# Mutating a nanobody against a bacterial GIY-YIG domain-containing protein

The starting design is a 126-residue nanobody directed at a bacterial GIY-YIG domain-containing protein. All structures and effects on binding described here are computed, and none has been tested by experiment.

Target sequence: MARRPHYHVYVIELSKDVLLEPRFRKSNPDYVEGQPCVYVGMTGLDPDVRFDKHKAGIQANRYVTKYGLRLLPDLYEGFNPMRYEDAQAREVEIGIDLRSAGFGVWQA

Starting nanobody: EVQLVESGGGLVQPGGSLRLSCAASGRSFFVYTTAWYRQAPGKGRELVAGIDIYGSTYYADSVKGRFTISRDNAKNTLYLQMNSLRPEDTAVYYCAAAVLFNDDLSGLRPSDIDYWGQGTLVTVSS

Predicted complex (target, then binder):
Amino acid sequence: MARRPHYHVYVIELSKDVLLEPRFRKSNPDYVEGQPCVYVGMTGLDPDVRFDKHKAGIQANRYVTKYGLRLLPDLYEGFNPMRYEDAQAREVEIGIDLRSAGFGVWQA
Amino acid sequence: EVQLVESGGGLVQPGGSLRLSCAASGRSFFVYTTAWYRQAPGKGRELVAGIDIYGSTYYADSVKGRFTISRDNAKNTLYLQMNSLRPEDTAVYYCAAAVLFNDDLSGLRPSDIDYWGQGTLVTVSS
Repeated sequence: MARRPHYHVYVIELSKDVLLEPRFRKSNPDYVEGQPCVYVGMTGLDPDVRFDKHKAGIQANRYVTKYGLRLLPDLYEGFNPMRYEDAQAREVEIGIDLRSAGFGVWQA
Repeated sequence: EVQLVESGGGLVQPGGSLRLSCAASGRSFFVYTTAWYRQAPGKGRELVAGIDIYGSTYYADSVKGRFTISRDNAKNTLYLQMNSLRPEDTAVYYCAAAVLFNDDLSGLRPSDIDYWGQGTLVTVSS
């Protein structure tokens, strides 16, 4: 029985206040001042549902809970849905691309 | 580095439509502010339409309601749908990308652009 693809990558805008977090800064040594800050994640849920869970503190990333502003579907919706392994690889690739453009990025 | 290749230009009658494509190679294109510029004979490059990483769009007044910019991040491609074409739309159209984010798309100048395509000619003539 073939597995149906149901995994999603997603990108959340973070408030620039996240740049006050020392660990966030340490994780982004190539950050270019003025560029966006984002969280990149992967989920078996609809990204809207996953974002709501983050904001409610349920199985959440603390930077998304505190600094998350909104989903950025233009950056990811064309990739979804995917098999687990493909979503995993895509999540890594999105992070690499964003960092190379000077973004501040957090990934779990 | 990123390389940009436009396609879809050609000769079309007034009132016709064309869809321009810009395929990007190398790094992902969707993380940049992307835009279409055009250059008519004897003129400078002018901004036609832009779209930023947040999905916010800008259109020059001369093309509003006729042109639509869009992206397909899975295909790493930028599009310009041009409807109701007029002779004054005749120009070489350039795909462009800016690495540094700017929240004012209307102020995006050619000097802000880091990557240019080689252009595709659109001729609107009967």

Residues are numbered sequentially along each chain, not by an antibody scheme. CDR1 lies against a helical surface: R27 forms a salt bridge with target D97, S28 touches the same aspartate, F30 meets target L75, F79 and I94, and V31 sits against target D97, L98 and A101. In CDR2, I53 contacts target P36 and F103, while Y54 reaches target E13, P36 and L72. In CDR3, V99 and F101 make backbone hydrogen bonds to target Q35. Framework residues R71 and N73 engage target D74.

Each variant is built from, and compared with, the parent sequence, meaning the best design so far.

1. If R27M, Y32L and F101Q are introduced, the predicted verdict for binding is impairment. M27 touches target A101 but cannot form the salt bridge to target D97, and L32 loses the tyrosine's faint contact with target A101. Q101 keeps the interactions with target Q35 and P36. The missing charge pair is a plausible cause, although the mutations are not tested separately.

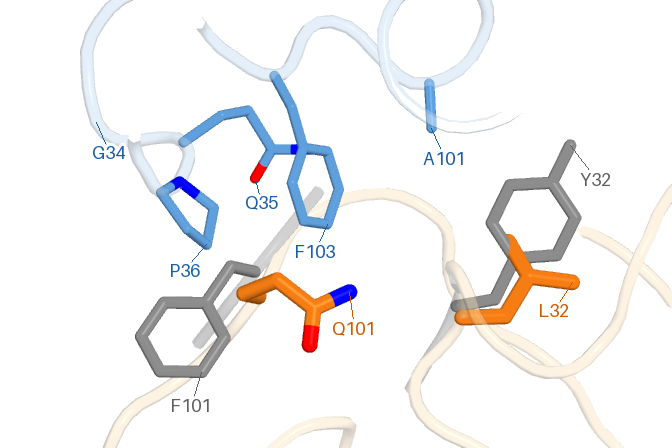
F101Q and Y32L near target G34, Q35, P36, A101 and F103, with old side chains in gray, new ones in orange and target residues in blue. Each close-up shows one of several predicted models, with close polar atoms joined by dashes; the text goes by what most predictions agree on, which may be fewer bonds.

2. The binder receives A98G, L100F and S106G, and the computed outcome is a decline in binding. None of the new residues holds a steady contact, whereas L100 grazes target V32 and Q35 in the parent. Among other shifts, neighboring V99 loses its backbone hydrogen bond to target Q35. The added glycines and larger ring may unsettle CDR3.

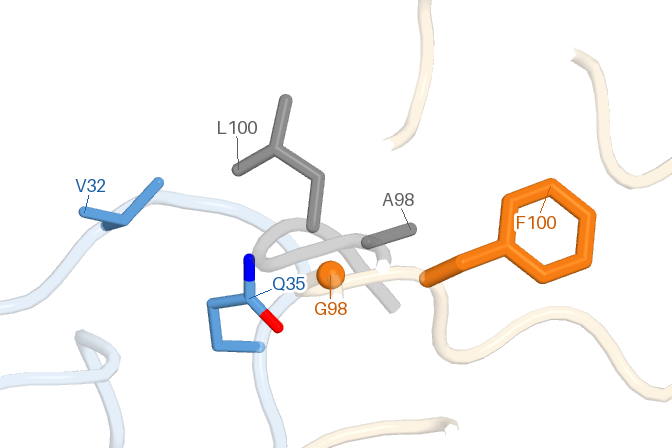
L100F and A98G, shown with target V32 and Q35.

3. Under T33L, V99L and G107R, the predicted affinity moves downward. Positions 33 and 107 have no lasting contact before or after. L99 retains the backbone bond to target Q35 but loses valine's contact with target A101, and binder F101 loses its own bond to Q35. The longer leucine may fit poorly, though the other mutations could act indirectly. The starting design remains the parent.

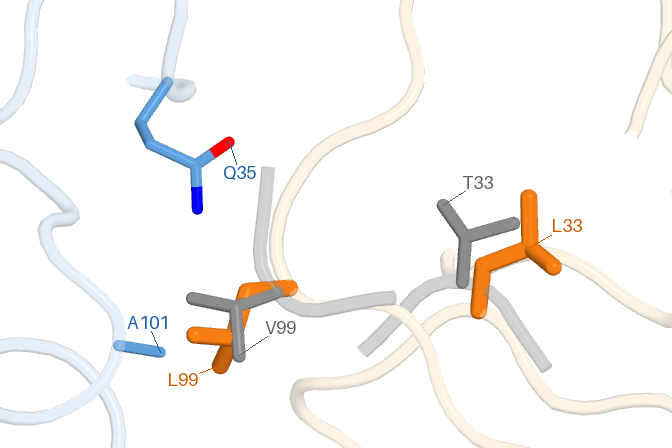
V99L and T33L, shown with target Q35 and A101.

4. The modeled interaction between the target and the G55H variant benefits. Glycine scarcely reaches target D74, while histidine rests against it and forms a hydrogen bond. Nearby, I53 gains contact with target L75, and Y54 with target R70. A side chain here seems to help seat CDR2, and this variant becomes the parent sequence.

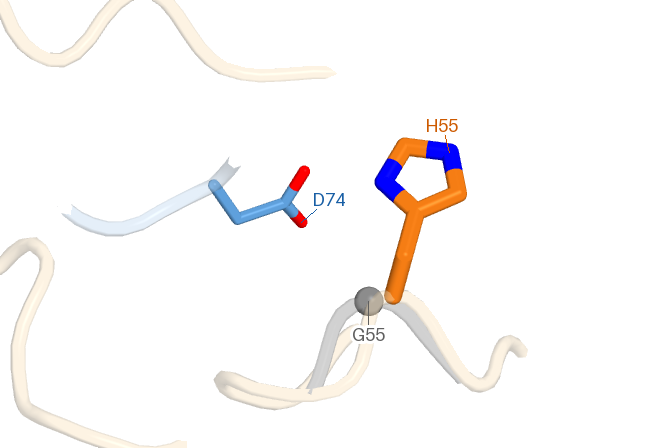
G55H beside target D74.

5. With S28L, F29I and T34N introduced, the predicted verdict is improved binding. In the current parent, S28 only brushes target D97. L28 lies along target E93, I94 and D97 and makes a backbone hydrogen bond to D97. Even acidic residues have carbon stems that a leucine can cover. Positions 29 and 34 make no steady contact in either form, so L28 is the likeliest contributor, though it is not isolated. All three mutations are carried forward.

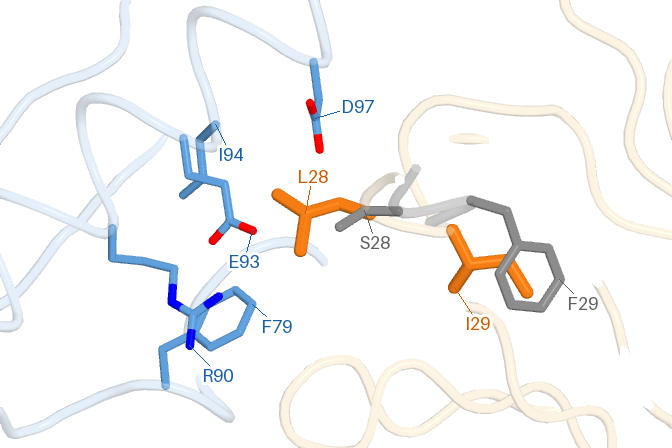
S28L and F29I, shown with target F79, R90, E93, I94 and D97.

6. The binder is changed by I53L, H55R and V99A, and the expected outcome is a steep decline in binding. L53 still meets target L75 and F103, R55 replaces the hydrogen bond to target D74 with a salt bridge, and A99 keeps its backbone bond but no longer reaches target A101. These modest differences do not explain so large a drop, but they show that a new salt bridge guarantees nothing.

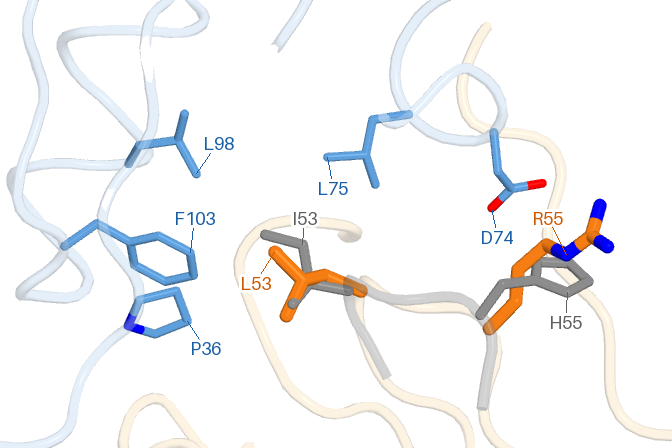
I53L and H55R, shown with target P36, D74, L75, L98 and F103.

7. Under H55A, the computed affinity moves upward. Alanine stays in contact with target D74 without histidine's hydrogen bond, so that bond appears dispensable. One reading is that a methyl group supplies the contact and backbone restraint that glycine lacks, without the cost of accommodating a large polar group. A55 joins the parent sequence.

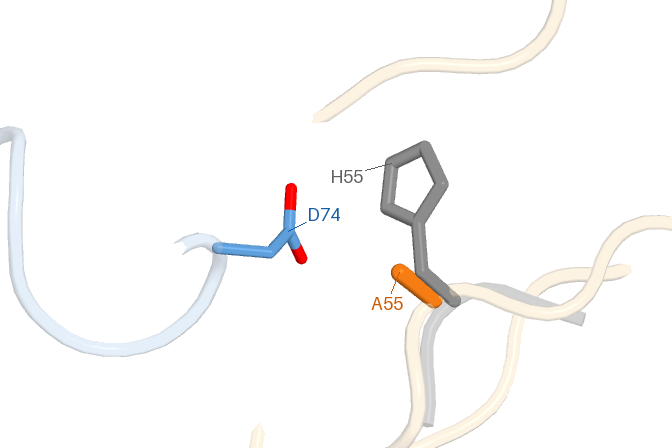
H55A beside target D74.

8. The predicted interaction between the target and the R27H variant is essentially unaffected. Histidine still leans on target D97, but gives up both the salt bridge to it and a hydrogen bond to target S100. Those polar links seem to add little in this parent, which weakens the salt-bridge explanation for variant 1. The parent keeps R27.

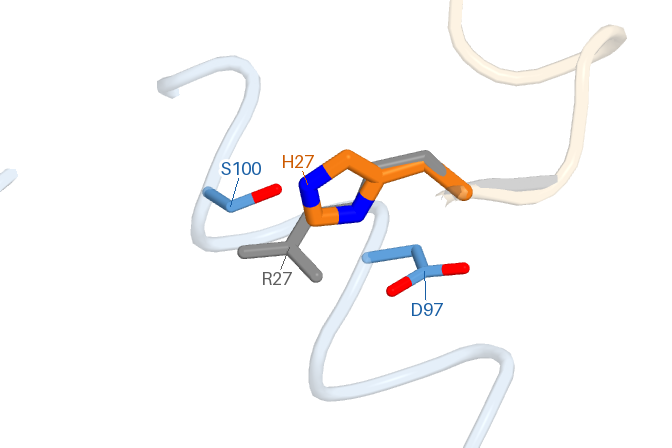
R27H beside target D97 and S100.

9. If R27K, L28N and F30Y are introduced, the modeled verdict for binding is severe impairment. K27 retains only the hydrogen bond to target S100. N28 hydrogen-bonds to target D97 but abandons leucine's spread along the helix. Y30 also bonds to D97 and gains target L98, while losing target I94. Exchanging nonpolar contact for polar bonds may be costly because polar groups must first shed water, but no single mutation can be blamed.

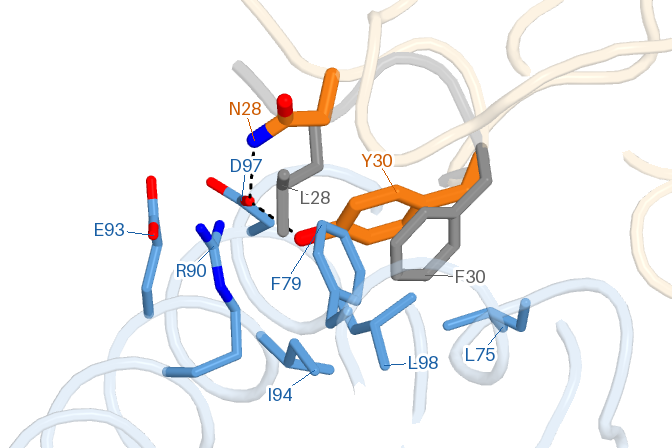
F30Y and L28N, shown with target L75, F79, R90, E93, I94, D97 and L98.

10. A single mutation is made, F30H, and the predicted outcome is a large decline in binding. Phenylalanine sits among target L75, F79 and I94, whereas histidine meets only target D74 and L75. Neighboring V31 also loses target A101. The smaller, more polar ring is probably a poor match for this hydrophobic patch.

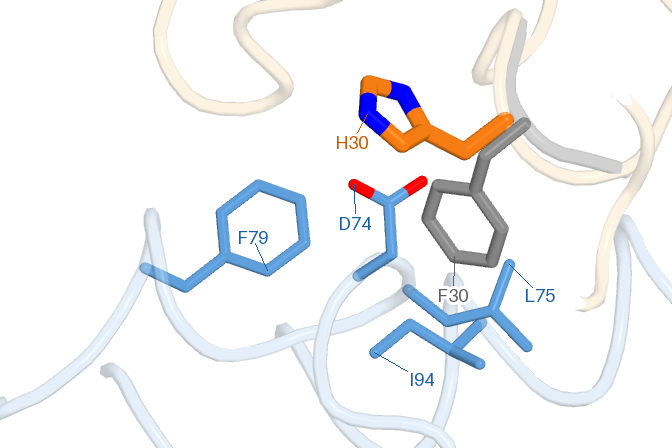
F30H, shown with target D74, L75, F79 and I94.

11. Under F101Y, the expected affinity hardly moves. Tyrosine preserves both the backbone hydrogen bond to target Q35 and the contact with target P36. Either aromatic ring can lie against a proline, and the added hydroxyl finds no evident partner. The parent keeps F101.

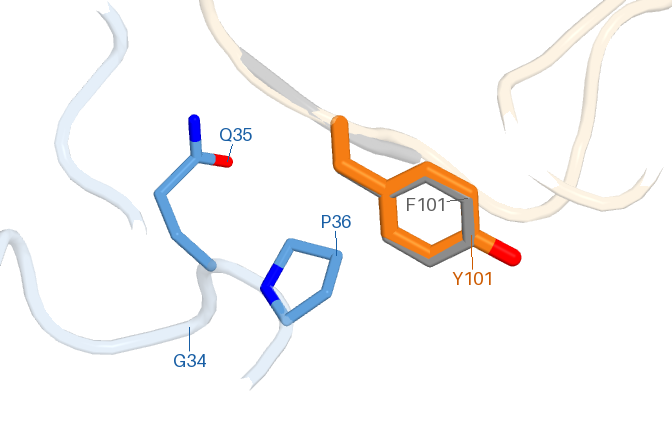
F101Y beside target G34, Q35 and P36.

12. The computed interaction between the target and the V31N variant suffers greatly. In the parent, valine nestles against target D97, L98 and A101. The variant cannot be placed reliably on the target, so its contacts are unknown. Asparagine is close to valine in size, which suggests that polarity is the problem.

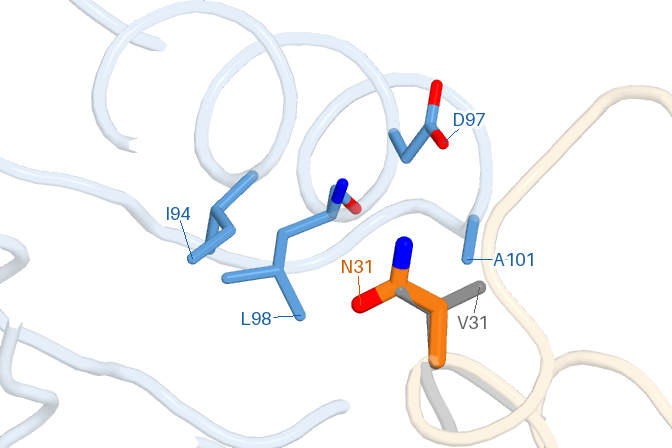
V31N, overlaid on the parent's pose, with target I94, D97, L98 and A101.

13. When V31H, L100T and F101S are introduced, the predicted verdict is a major impairment of binding. The mutations replace the valine against the target helix, the leucine near target V32 and the ring against target P36 with more polar residues. No dependable binding arrangement emerges. Given variant 12, losing V31 may be enough, but the CDR3 mutations could contribute.

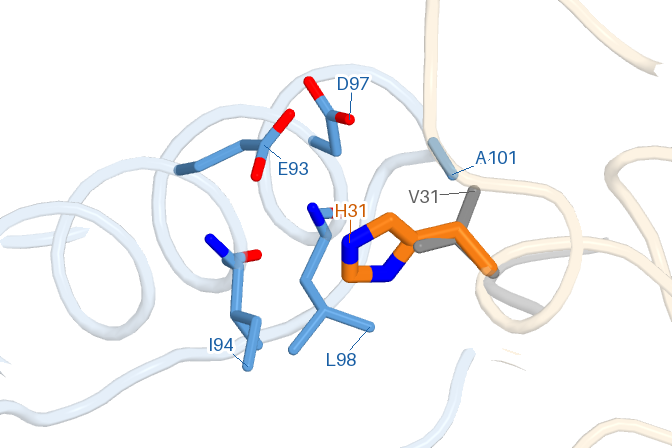
V31H, overlaid on the parent's pose, with target E93, I94, D97, L98 and A101.

14. The binder receives L100F alone, and the modeled outcome is a sharp decline in binding. Leucine only skims target V32 and Q35, while phenylalanine presses against target V32, A101 and G102. However, binder F101 loses both its backbone bond to target Q35 and its contact with target P36. The new ring apparently gains its contacts at the expense of a more useful CDR3 arrangement.

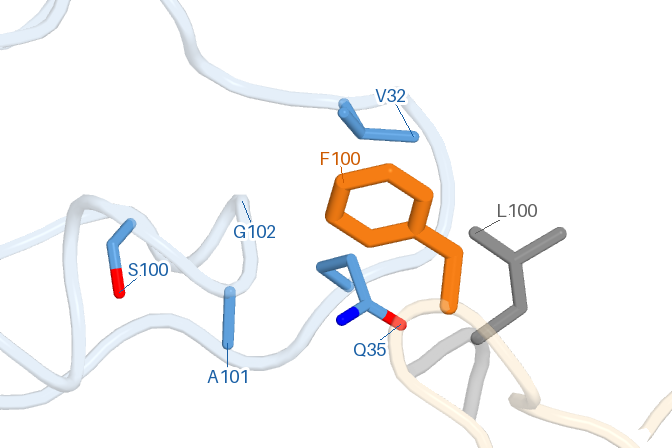
L100F, shown with target V32, Q35, S100, A101 and G102.

15. Under V31L, the predicted affinity moves far downward. The variant has no trustworthy placement to compare with valine's seat against target D97, L98 and A101. Leucine is also hydrophobic, but it is longer and branches farther from the backbone. Together with the asparagine and histidine variants, this suggests that the site selects for compact shape as well as nonpolar character.

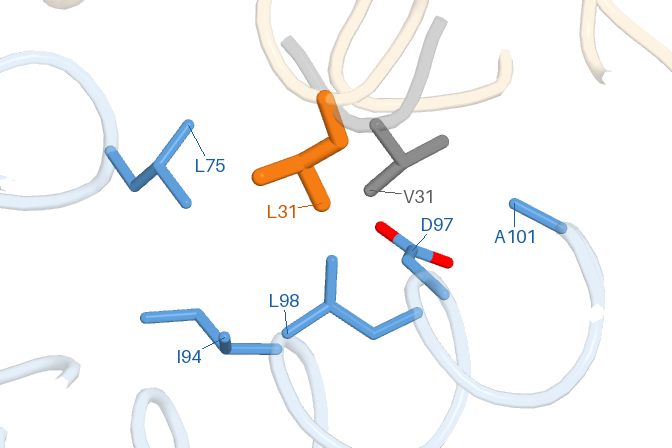
V31L, shown with target L75, I94, D97, L98 and A101.

16. The expected interaction between the target and the variant carrying L28S, A55G and L100F suffers heavily. S28 touches and hydrogen-bonds to target D97 but loses target E93 and I94, and adjacent R27 loses its salt bridge. G55 barely reaches target D74, and F100 now lies against target G34 and Q35. Since L100F is damaging alone, the cost of the two reversions cannot be separated out.

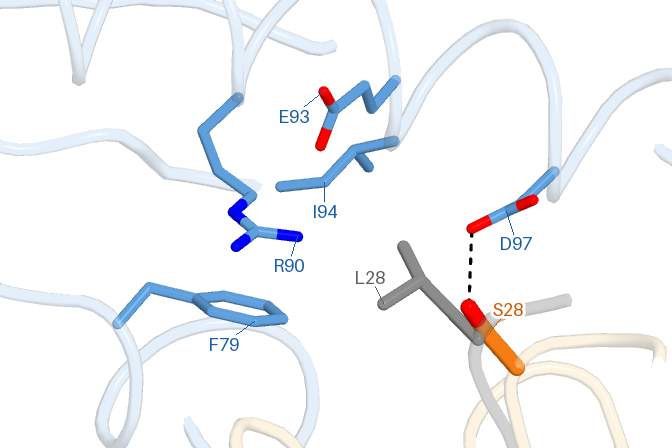
L28S, shown with target F79, R90, E93, I94 and D97.

The best design overall is variant 7, which carries S28L, F29I, T34N and G55A relative to the start. It is predicted to bind far better than the starting design, and its interface is modeled with confidence.

Final nanobody: EVQLVESGGGLVQPGGSLRLSCAASGRLIFVYTNAWYRQAPGKGRELVAGIDIYASTYYADSVKGRFTISRDNAKNTLYLQMNSLRPEDTAVYYCAAAVLFNDDLSGLRPSDIDYWGQGTLVTVSS

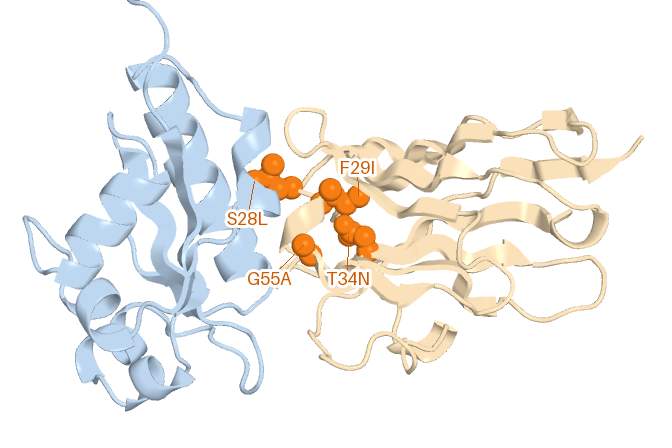
The final complex, with the target in pale blue, the binder in pale orange and the side chains that differ from the start as orange spheres.

Against this target, the predictions favor a CDR1 that lays well-fitted nonpolar side chains on the helical surface: phenylalanine at 30, compact valine at 31 and probably leucine at 28. Position 27 accepts arginine or histidine. In CDR2, alanine is the best residue tried at 55, facing target D74. In CDR3, the predictions favor keeping the backbone bonds to target Q35, with valine at 99, leucine at 100 and phenylalanine or tyrosine at 101. They disfavor polar replacements at 30 and 31, a longer side chain at 31, and phenylalanine at 100.